Client: What chemical problem does this site on the Hpt domain-containing protein from Sphingobacterium pose for a minibinder?

Consultant: Its largely helical surface mixes methionines, leucines and aromatic rings with glutamates and glutamines. A binder has to cover the oily groups without stranding the polar ones away from water. All structures and binding effects here are computed predictions, not measurements.

Client: The target sequence is: MTKHYNLINPARIQENLMQNSEMIKQFLELYLVQIPVDLQELKKAVQQGNHNDIANKAHHIKPTMEYIGAIPLRVKFQQLESAGKDQIDLAEIRADFLIIEQEIYVLLDEITAYRSCF

The starting binder is: NRLIERAKKLIRAFKKAVKKKRRGGGSSSAADAIEAAANFIIFLIRHLLDDEEDREELIELLEEILSQ

Structure prediction before any mutation:
């Protein structure tokens, strides 16, 4: 039976890591350490209302989402980066960030579940 | 922080996987898979690790594995 994931793409992860169980396990552990750090840094930028910092932090997270196969999240981080660069109203940015934050928690749950297979 | 330790474990797992694939005949598809995985790990090192010395150390280790 194949588990269904809404955000991560296990086939892409396996392709990138030679279908090697230990490599996949260590990759997932790296993500479980780093994603919360990246989210907290973006959250600080949003709380401070620093548009340039918001754009920079969102830009940093985009390839992290791409490489785990979370394309809808990569798109949302691109939109947030653009909003920072375009100095979009902070109330709108904060609303967008809240949606992203909730999806990141779902992503972390999926990574944890997938890691349990290894 | 434990990030460098996780990256080292990933590279050690890569080393073992490379040795296994090379013993299995060393086909061109095995070489392609090894190269693709190495490039992915290099990206992770450069993207996730802040310390330049840590990045250089780990990239050197990967290059040594590939130069076998």
């Amino acid at each position: 039976m194949t588990k269904h994931y809404n955000l991560i793409n296990p086939a892409r992860i396996q392709e990138n890591l030679m279908q090697n169980s230990e490599m996949i396990k260590q990759f997932l552990e790296l993500y479980l350490v780093q994603i919360p750090v990246d989210l907290q840094e973006l959250k600080k930028a949003v709380q401070q209302g620093n548009h340039n910092d918001i754009a920079n932090k969102a830009h940093h997270i985009k390839p992290t989402m791409e490489y785990i196969g979370a394309i809808p999240l990569r798109v949302k981080f691109q939109q947030l980066e653009s909003a920072g660069k375009d100095q979009i109203d902070l109330a709108e940015i904060r609303a967008d960030f809240l949606i992203i934050e909730q999806e990141i928690y779902v992503l972390l749950d999926e990574i944890t579940a997938y890691r349990s297979c290894f | 922080n434990r990030l460098i330790e996780r990256a080292k474990k990933l590279i050690r797992a890569f080393k073992k996987a490379v040795k296994k694939k090379r013993r299995g005949g060393g086909s061109s598809s095995a070489a392609d898979a090894i190269e693709a995985a190495a490039n992915f790990i290099i990206f992770l090192i450069r993207h996730l690790l802040d310390d330049e010395e840590d990045r250089e150390e780990l990239i050197e280790l990967l290059e040594e594995i590939l130069s076998q």

Will the binder changes N1W/R6Y/K21M let it engage the target more strongly?

Consultant: No, about as strongly, by prediction. In the binder's first helix, Y6 gives up arginine's salt bridge to target E29 but lies against E29, L30 and V33. M21 touches target M18 as lysine does, and W1, in the terminal loop, finds no steady partner. The starting design remains the current lead.

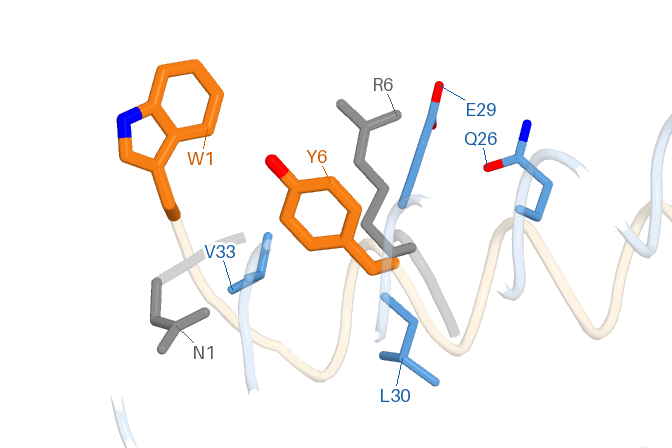
R6Y and N1W near target Q26, E29, L30 and V33, with old side chains gray, new ones orange and target residues blue. Here and below, any dashes link polar atoms that lie close in one sampled model; only those that persist from model to model count as bonds in the text.

Client: Is R6Q a neutral change as far as binding goes?

Consultant: No, it's predicted to be beneficial, and this candidate becomes the current lead. Glutamine keeps contact with target E29 and L30 without the salt bridge, while binder L48 shifts from target Q34 to L30. The charge pair appears dispensable, though the contacts don't explain the gain.

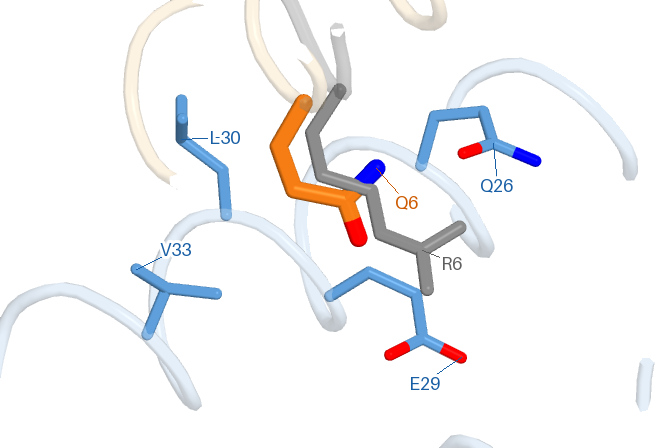
R6Q beside target Q26, E29, L30 and V33.

Client: Does A13L make this a better or a worse binder?

Consultant: A worse one, in the prediction. Leucine meets the same target residues as alanine, E22 and M23, but further along the first helix, contacts with target E29, V33 and Q34 drop away. Despite new hydrogen bonds elsewhere, I infer that the extra bulk unsettles that helix.

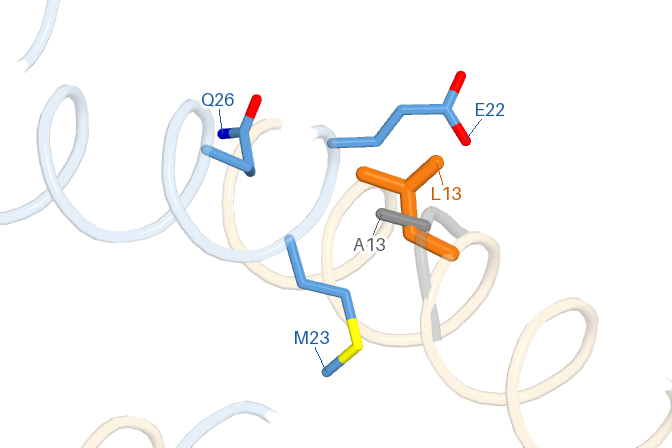
A13L with target E22, M23 and Q26.

Client: Following L10P/F14L/F43A, how does the binder compare with the current lead?

Consultant: It is expected to bind far worse. P10 loses target M23, L14 loses target M18, and A43, in the second helix, scarcely reaches target Y67. Proline also lacks the backbone hydrogen a helix needs, but the blame can't be divided among simultaneous changes.

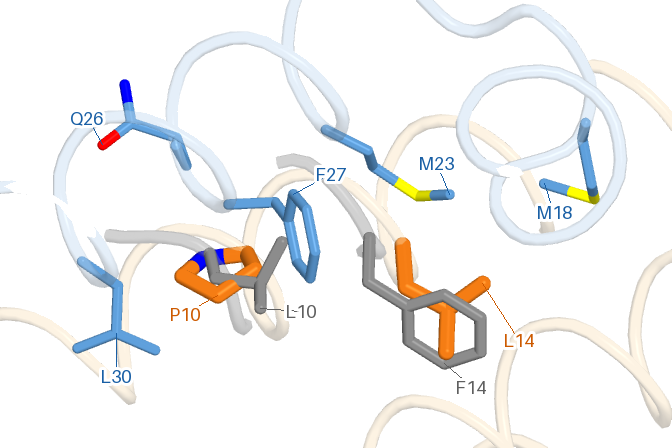
L10P and F14L near target M18, M23, Q26, F27 and L30.

Client: Gain, loss or no change from R2N/A13G/F40Q?

Consultant: A large predicted loss. N2 lets go of target V33, and G13 only grazes target M23. The binder's F40 spans target N16, L17, F27 and Y67; glutamine keeps the latter pair and hydrogen-bonds to target Y31, but abandons N16 and L17. Thinner hydrophobic coverage is a plausible cause, though no change is isolated.

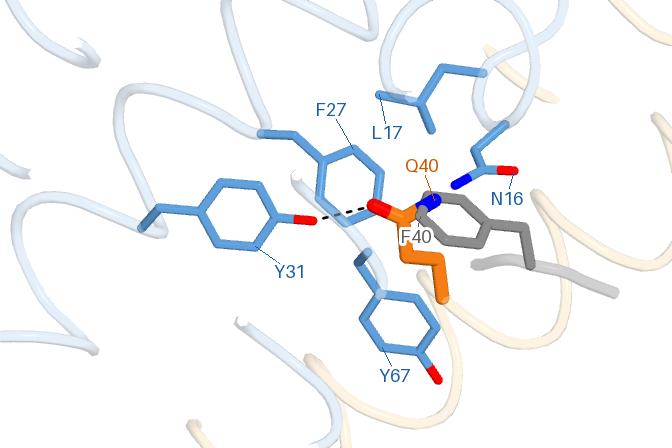
F40Q among target N16, L17, F27, Y31 and Y67.

Client: How does the F43G variant compare with the current lead in affinity?

Consultant: Its predicted affinity matches closely, so the lead stays. The ring's contact with target Y67 gives way to a hydrogen bond from the glycine backbone. That may compensate, or the ring may simply contribute little.

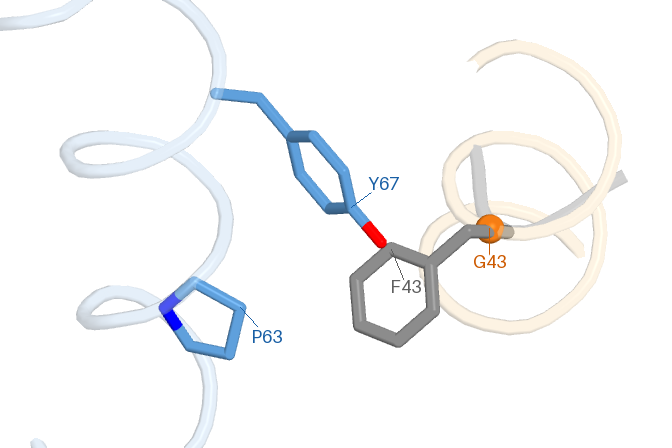
F43G beside target P63 and Y67.

Client: Will L10F/K16E/I34F let the binder engage the target more strongly?

Consultant: No, it is predicted to engage much less strongly. F10 adds target L17, F27 and L30 to leucine's partners, M23 and Q26. E16 loses the salt bridge to target E22, putting like charges near each other. Binder F34 settles against target M18, while binder K21 leaves it. Crowding or repulsion could outweigh the added contact.

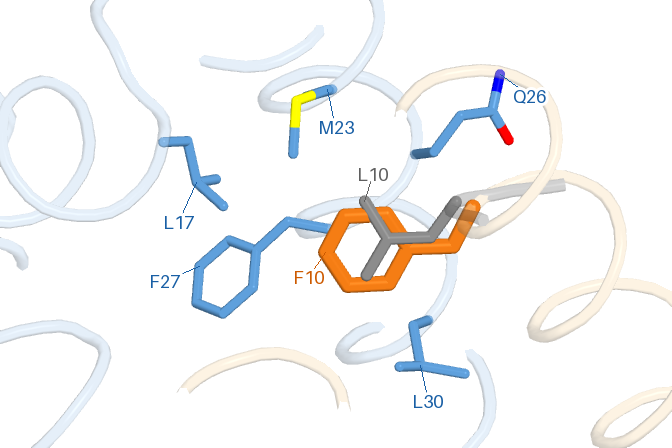
L10F among target L17, M23, Q26, F27 and L30.

Client: Is R2H/L3R/A33S neutral for binding?

Consultant: No, it's computed to be detrimental. H2 retains target V33, and R3 stays against target L30 and V33 while hydrogen-bonding to Q34. In the second helix, S33 has only a glancing touch on target M18, where alanine sits against it. Polar groups may suit these oily neighbors poorly, but I can't single one out.

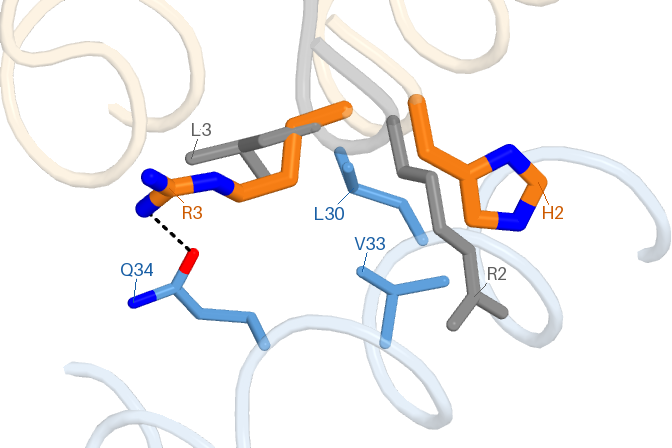
L3R and R2H near target L30, V33 and Q34.

Client: Could you assess whether I41Y makes a better or a worse binder?

Consultant: A far worse binder, as modelled. Isoleucine, in the second helix, just brushes target M23, whereas tyrosine presses against both L17 and M23. The likely trouble is a large ring and a hydroxyl forced into a tight, nonpolar space. More contact need not mean a better fit.

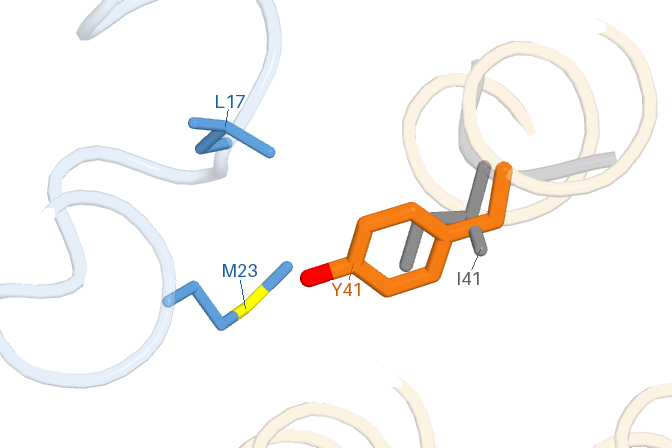
I41Y with target L17 and M23.

Client: After L10F/K16F/A17K, how does binding compare with the current lead?

Consultant: It is predicted to be far worse. In the lead, L10 rests on target M23 and Q26, K16 pairs with target E22, and A17 skims target M18, N20 and M23. The candidate has no reliable bound arrangement, so its contacts can't be described. Both candidates containing F10 fare badly, which is suggestive but not decisive.

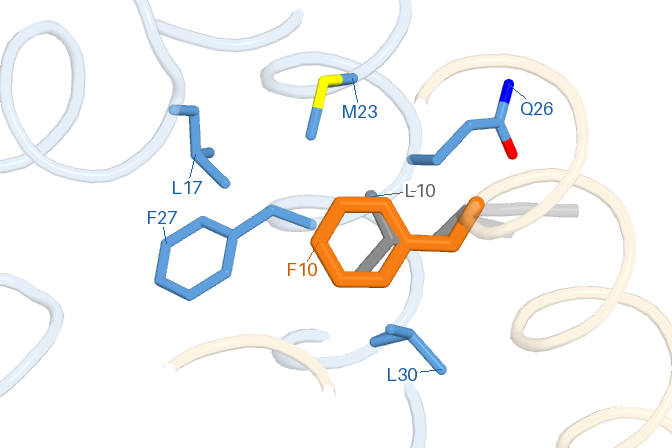
L10F shown with target L17, M23, Q26, F27 and L30.

Client: Gain, loss or no change from K16Y?

Consultant: No change is predicted, and the lead stands. The salt bridge to target E22 disappears and tyrosine finds no lasting contact. Losing that bridge is therefore unlikely, by itself, to explain the earlier setbacks involving binder position 16.

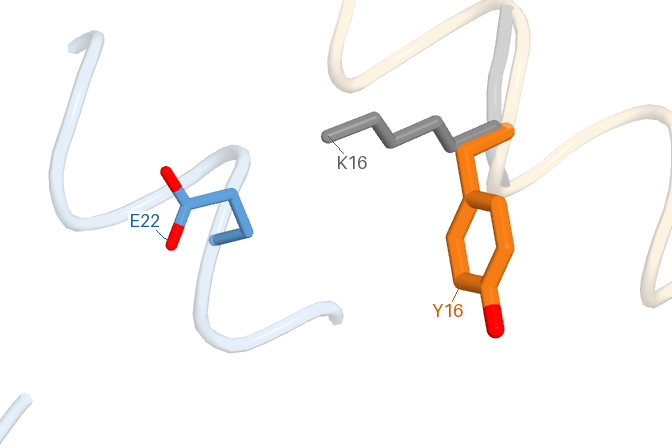
K16Y near target E22.

Client: How does the affinity of A7L/F43G/L48F compare with the current lead's?

Consultant: It outperforms the lead in the prediction and replaces it, carrying Q6 forward. L7 rests on target L30, which alanine hardly reaches, although binder L3 loosens from L30 and V33. G43 again hydrogen-bonds through its backbone to target Y67. At the end of the second helix, F48 extends leucine's contact with target L30 to Y31, Q34 and T64. Since F43G alone is neutral, the larger hydrophobic side chains are the likelier source of the gain.

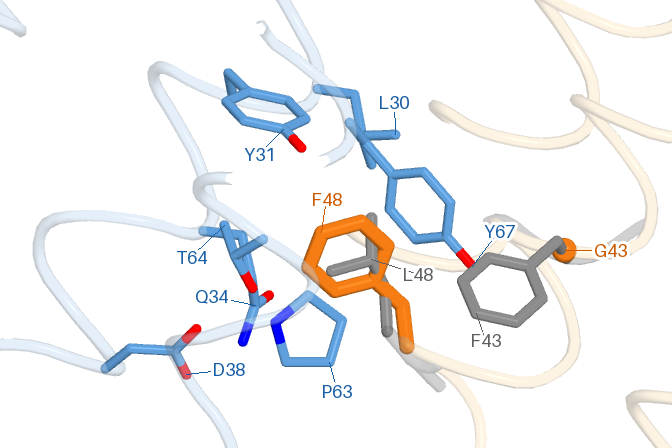
L48F and F43G near target L30, Y31, Q34, D38, P63, T64 and Y67.

Client: Will A36K let the binder engage the target more strongly?

Consultant: No, about as strongly, according to the prediction. Alanine has no steady partner, while lysine reaches from the second helix to form a salt bridge with target E15. Water competes for such charges, which may explain the lack of benefit. The lead is unchanged.

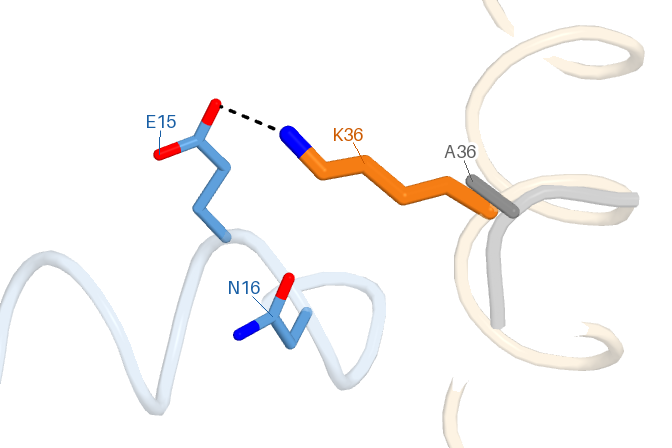
A36K beside target E15 and N16.

Client: Is L3T/Q6A/H47A neutral as far as binding goes?

Consultant: Yes, predicted neutral, so it isn't adopted. T3 gains a hydrogen bond to target Q34, and A6 keeps target L30 but loses E29. A47 still touches target P63 and Y67, without histidine's hydrogen bonds to target T64 and the H60 backbone. Those bonds look expendable, although gains elsewhere could mask a cost.

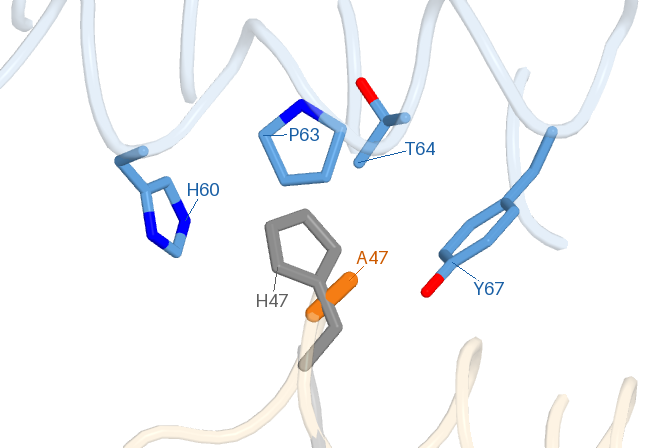
H47A with target H60, P63, T64 and Y67.

Client: Does A31R turn this into a better or a worse binder?

Consultant: Neither; predicted binding stays comparable, and the lead stays too. This position in the binder's second helix makes no steady target contact with either side chain, so the added charge presumably sits in water.

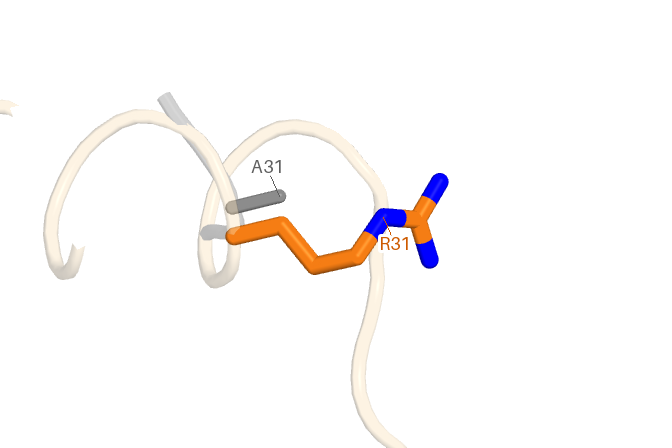
A31R, with no target residue close enough to be drawn.

Client: Following F14L/A33D/A37D, how does the binder compare with the current lead?

Consultant: It is modelled to bind far worse. L14 keeps target M23 but loses M18, and binder K21 also leaves M18. Both aspartates lie against that methionine, with D37 reaching target L17 and M23 as well. Burying carboxylates among nonpolar groups is usually costly, though the missing ring may share the blame.

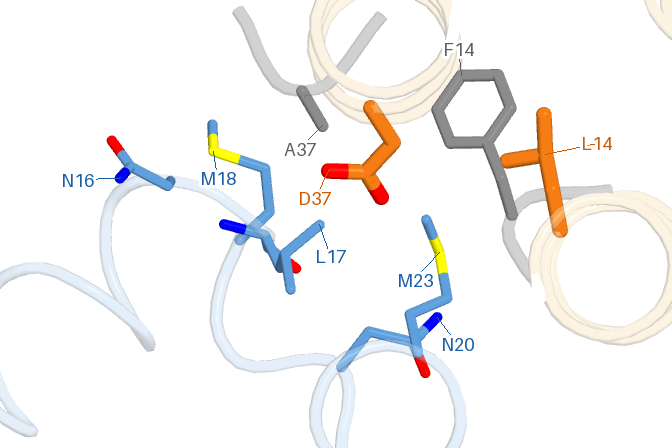
A37D and F14L near target N16, L17, M18, N20 and M23.

Client: Gain, loss or no change from L7V?

Consultant: No predicted change, so L7 stays. The shorter valine only skims target L30. Meanwhile binder Q6 gains hydrogen bonds to target Q26, and binder H47 swaps its bonds to target H60 and T64 for one to Y67. Leucine's fuller contact seems unnecessary, which points indirectly to F48 for the earlier gain.

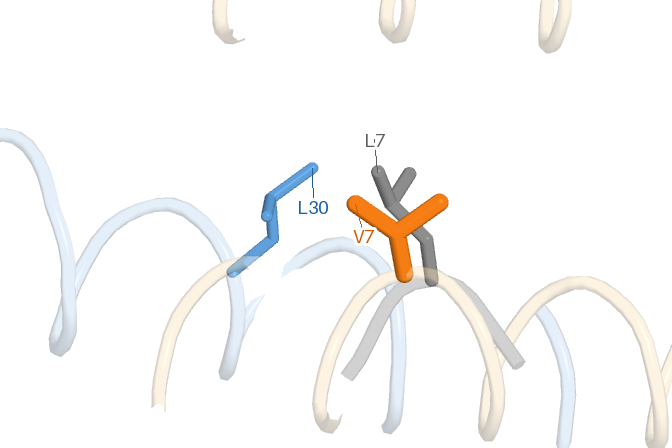
L7V beside target L30.

Client: And how does the F14R variant compare with the current lead in affinity?

Consultant: It falls far short in predicted affinity. Arginine keeps target M23 but loses M18, binder A33 also parts from M18, and binder H47 loses its hydrogen bond to target T64. This change stands alone, so position 14 clearly matters to the prediction. Leucine misses M18 too, suggesting that the broad aromatic ring is what spans both methionines.

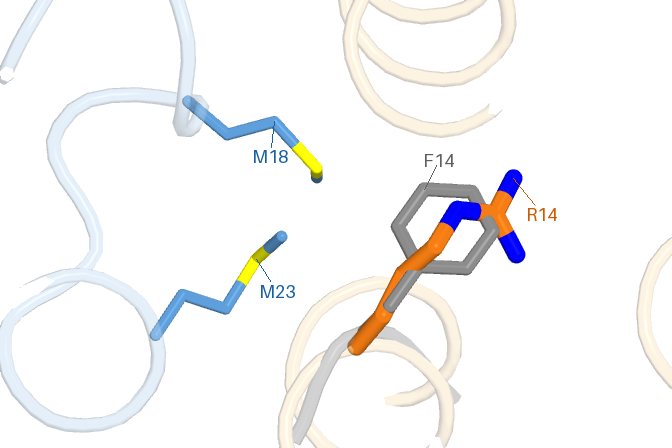
F14R with target M18 and M23.

Client: Which design comes out best overall?

Consultant: The one carrying R6Q/A7L/F43G/L48F. It is predicted to bind better than the start, with a confidently modelled interface.

Its sequence is: NRLIEQLKKLIRAFKKAVKKKRRGGGSSSAADAIEAAANFIIGLIRHFLDDEEDREELIELLEEILSQ

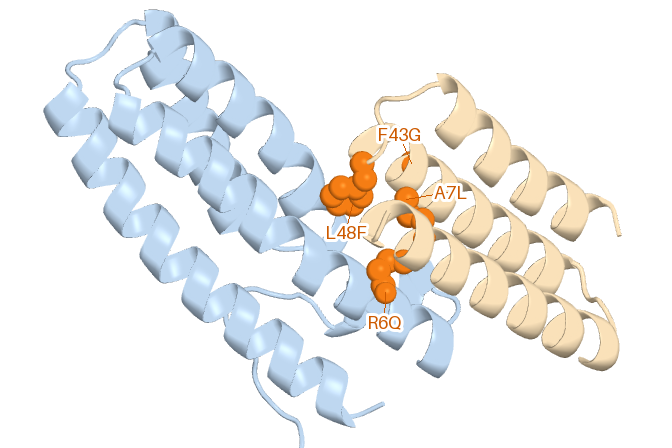
The whole final complex, with the target pale blue, the binder pale orange and side chains that differ from the start as orange spheres.

Client: So what does this target want from a binder?

Consultant: The predictions favor closely fitted hydrophobic coverage. The clearest case is binder F14, across target M18 and M23. They also support L10 against target M23 and Q26, F40 across target L17, F27 and Y67, and F48 beside target L30 and Y31, though that evidence comes from combined changes.

Around the methionines, they favor keeping binder A13, A33 and A37 small and nonpolar, and position 41 as isoleucine. Glutamine is preferred to arginine at binder position 6, while position 7 accepts leucine or valine and position 43 needs no side chain. Salt bridges to target E15, E22 or E29 bring no evident predicted advantage.

What the predictions discourage is extra bulk at binder positions 13 and 41, probably a ring or proline at 10, and charged side chains against the target's L17, M18 and M23.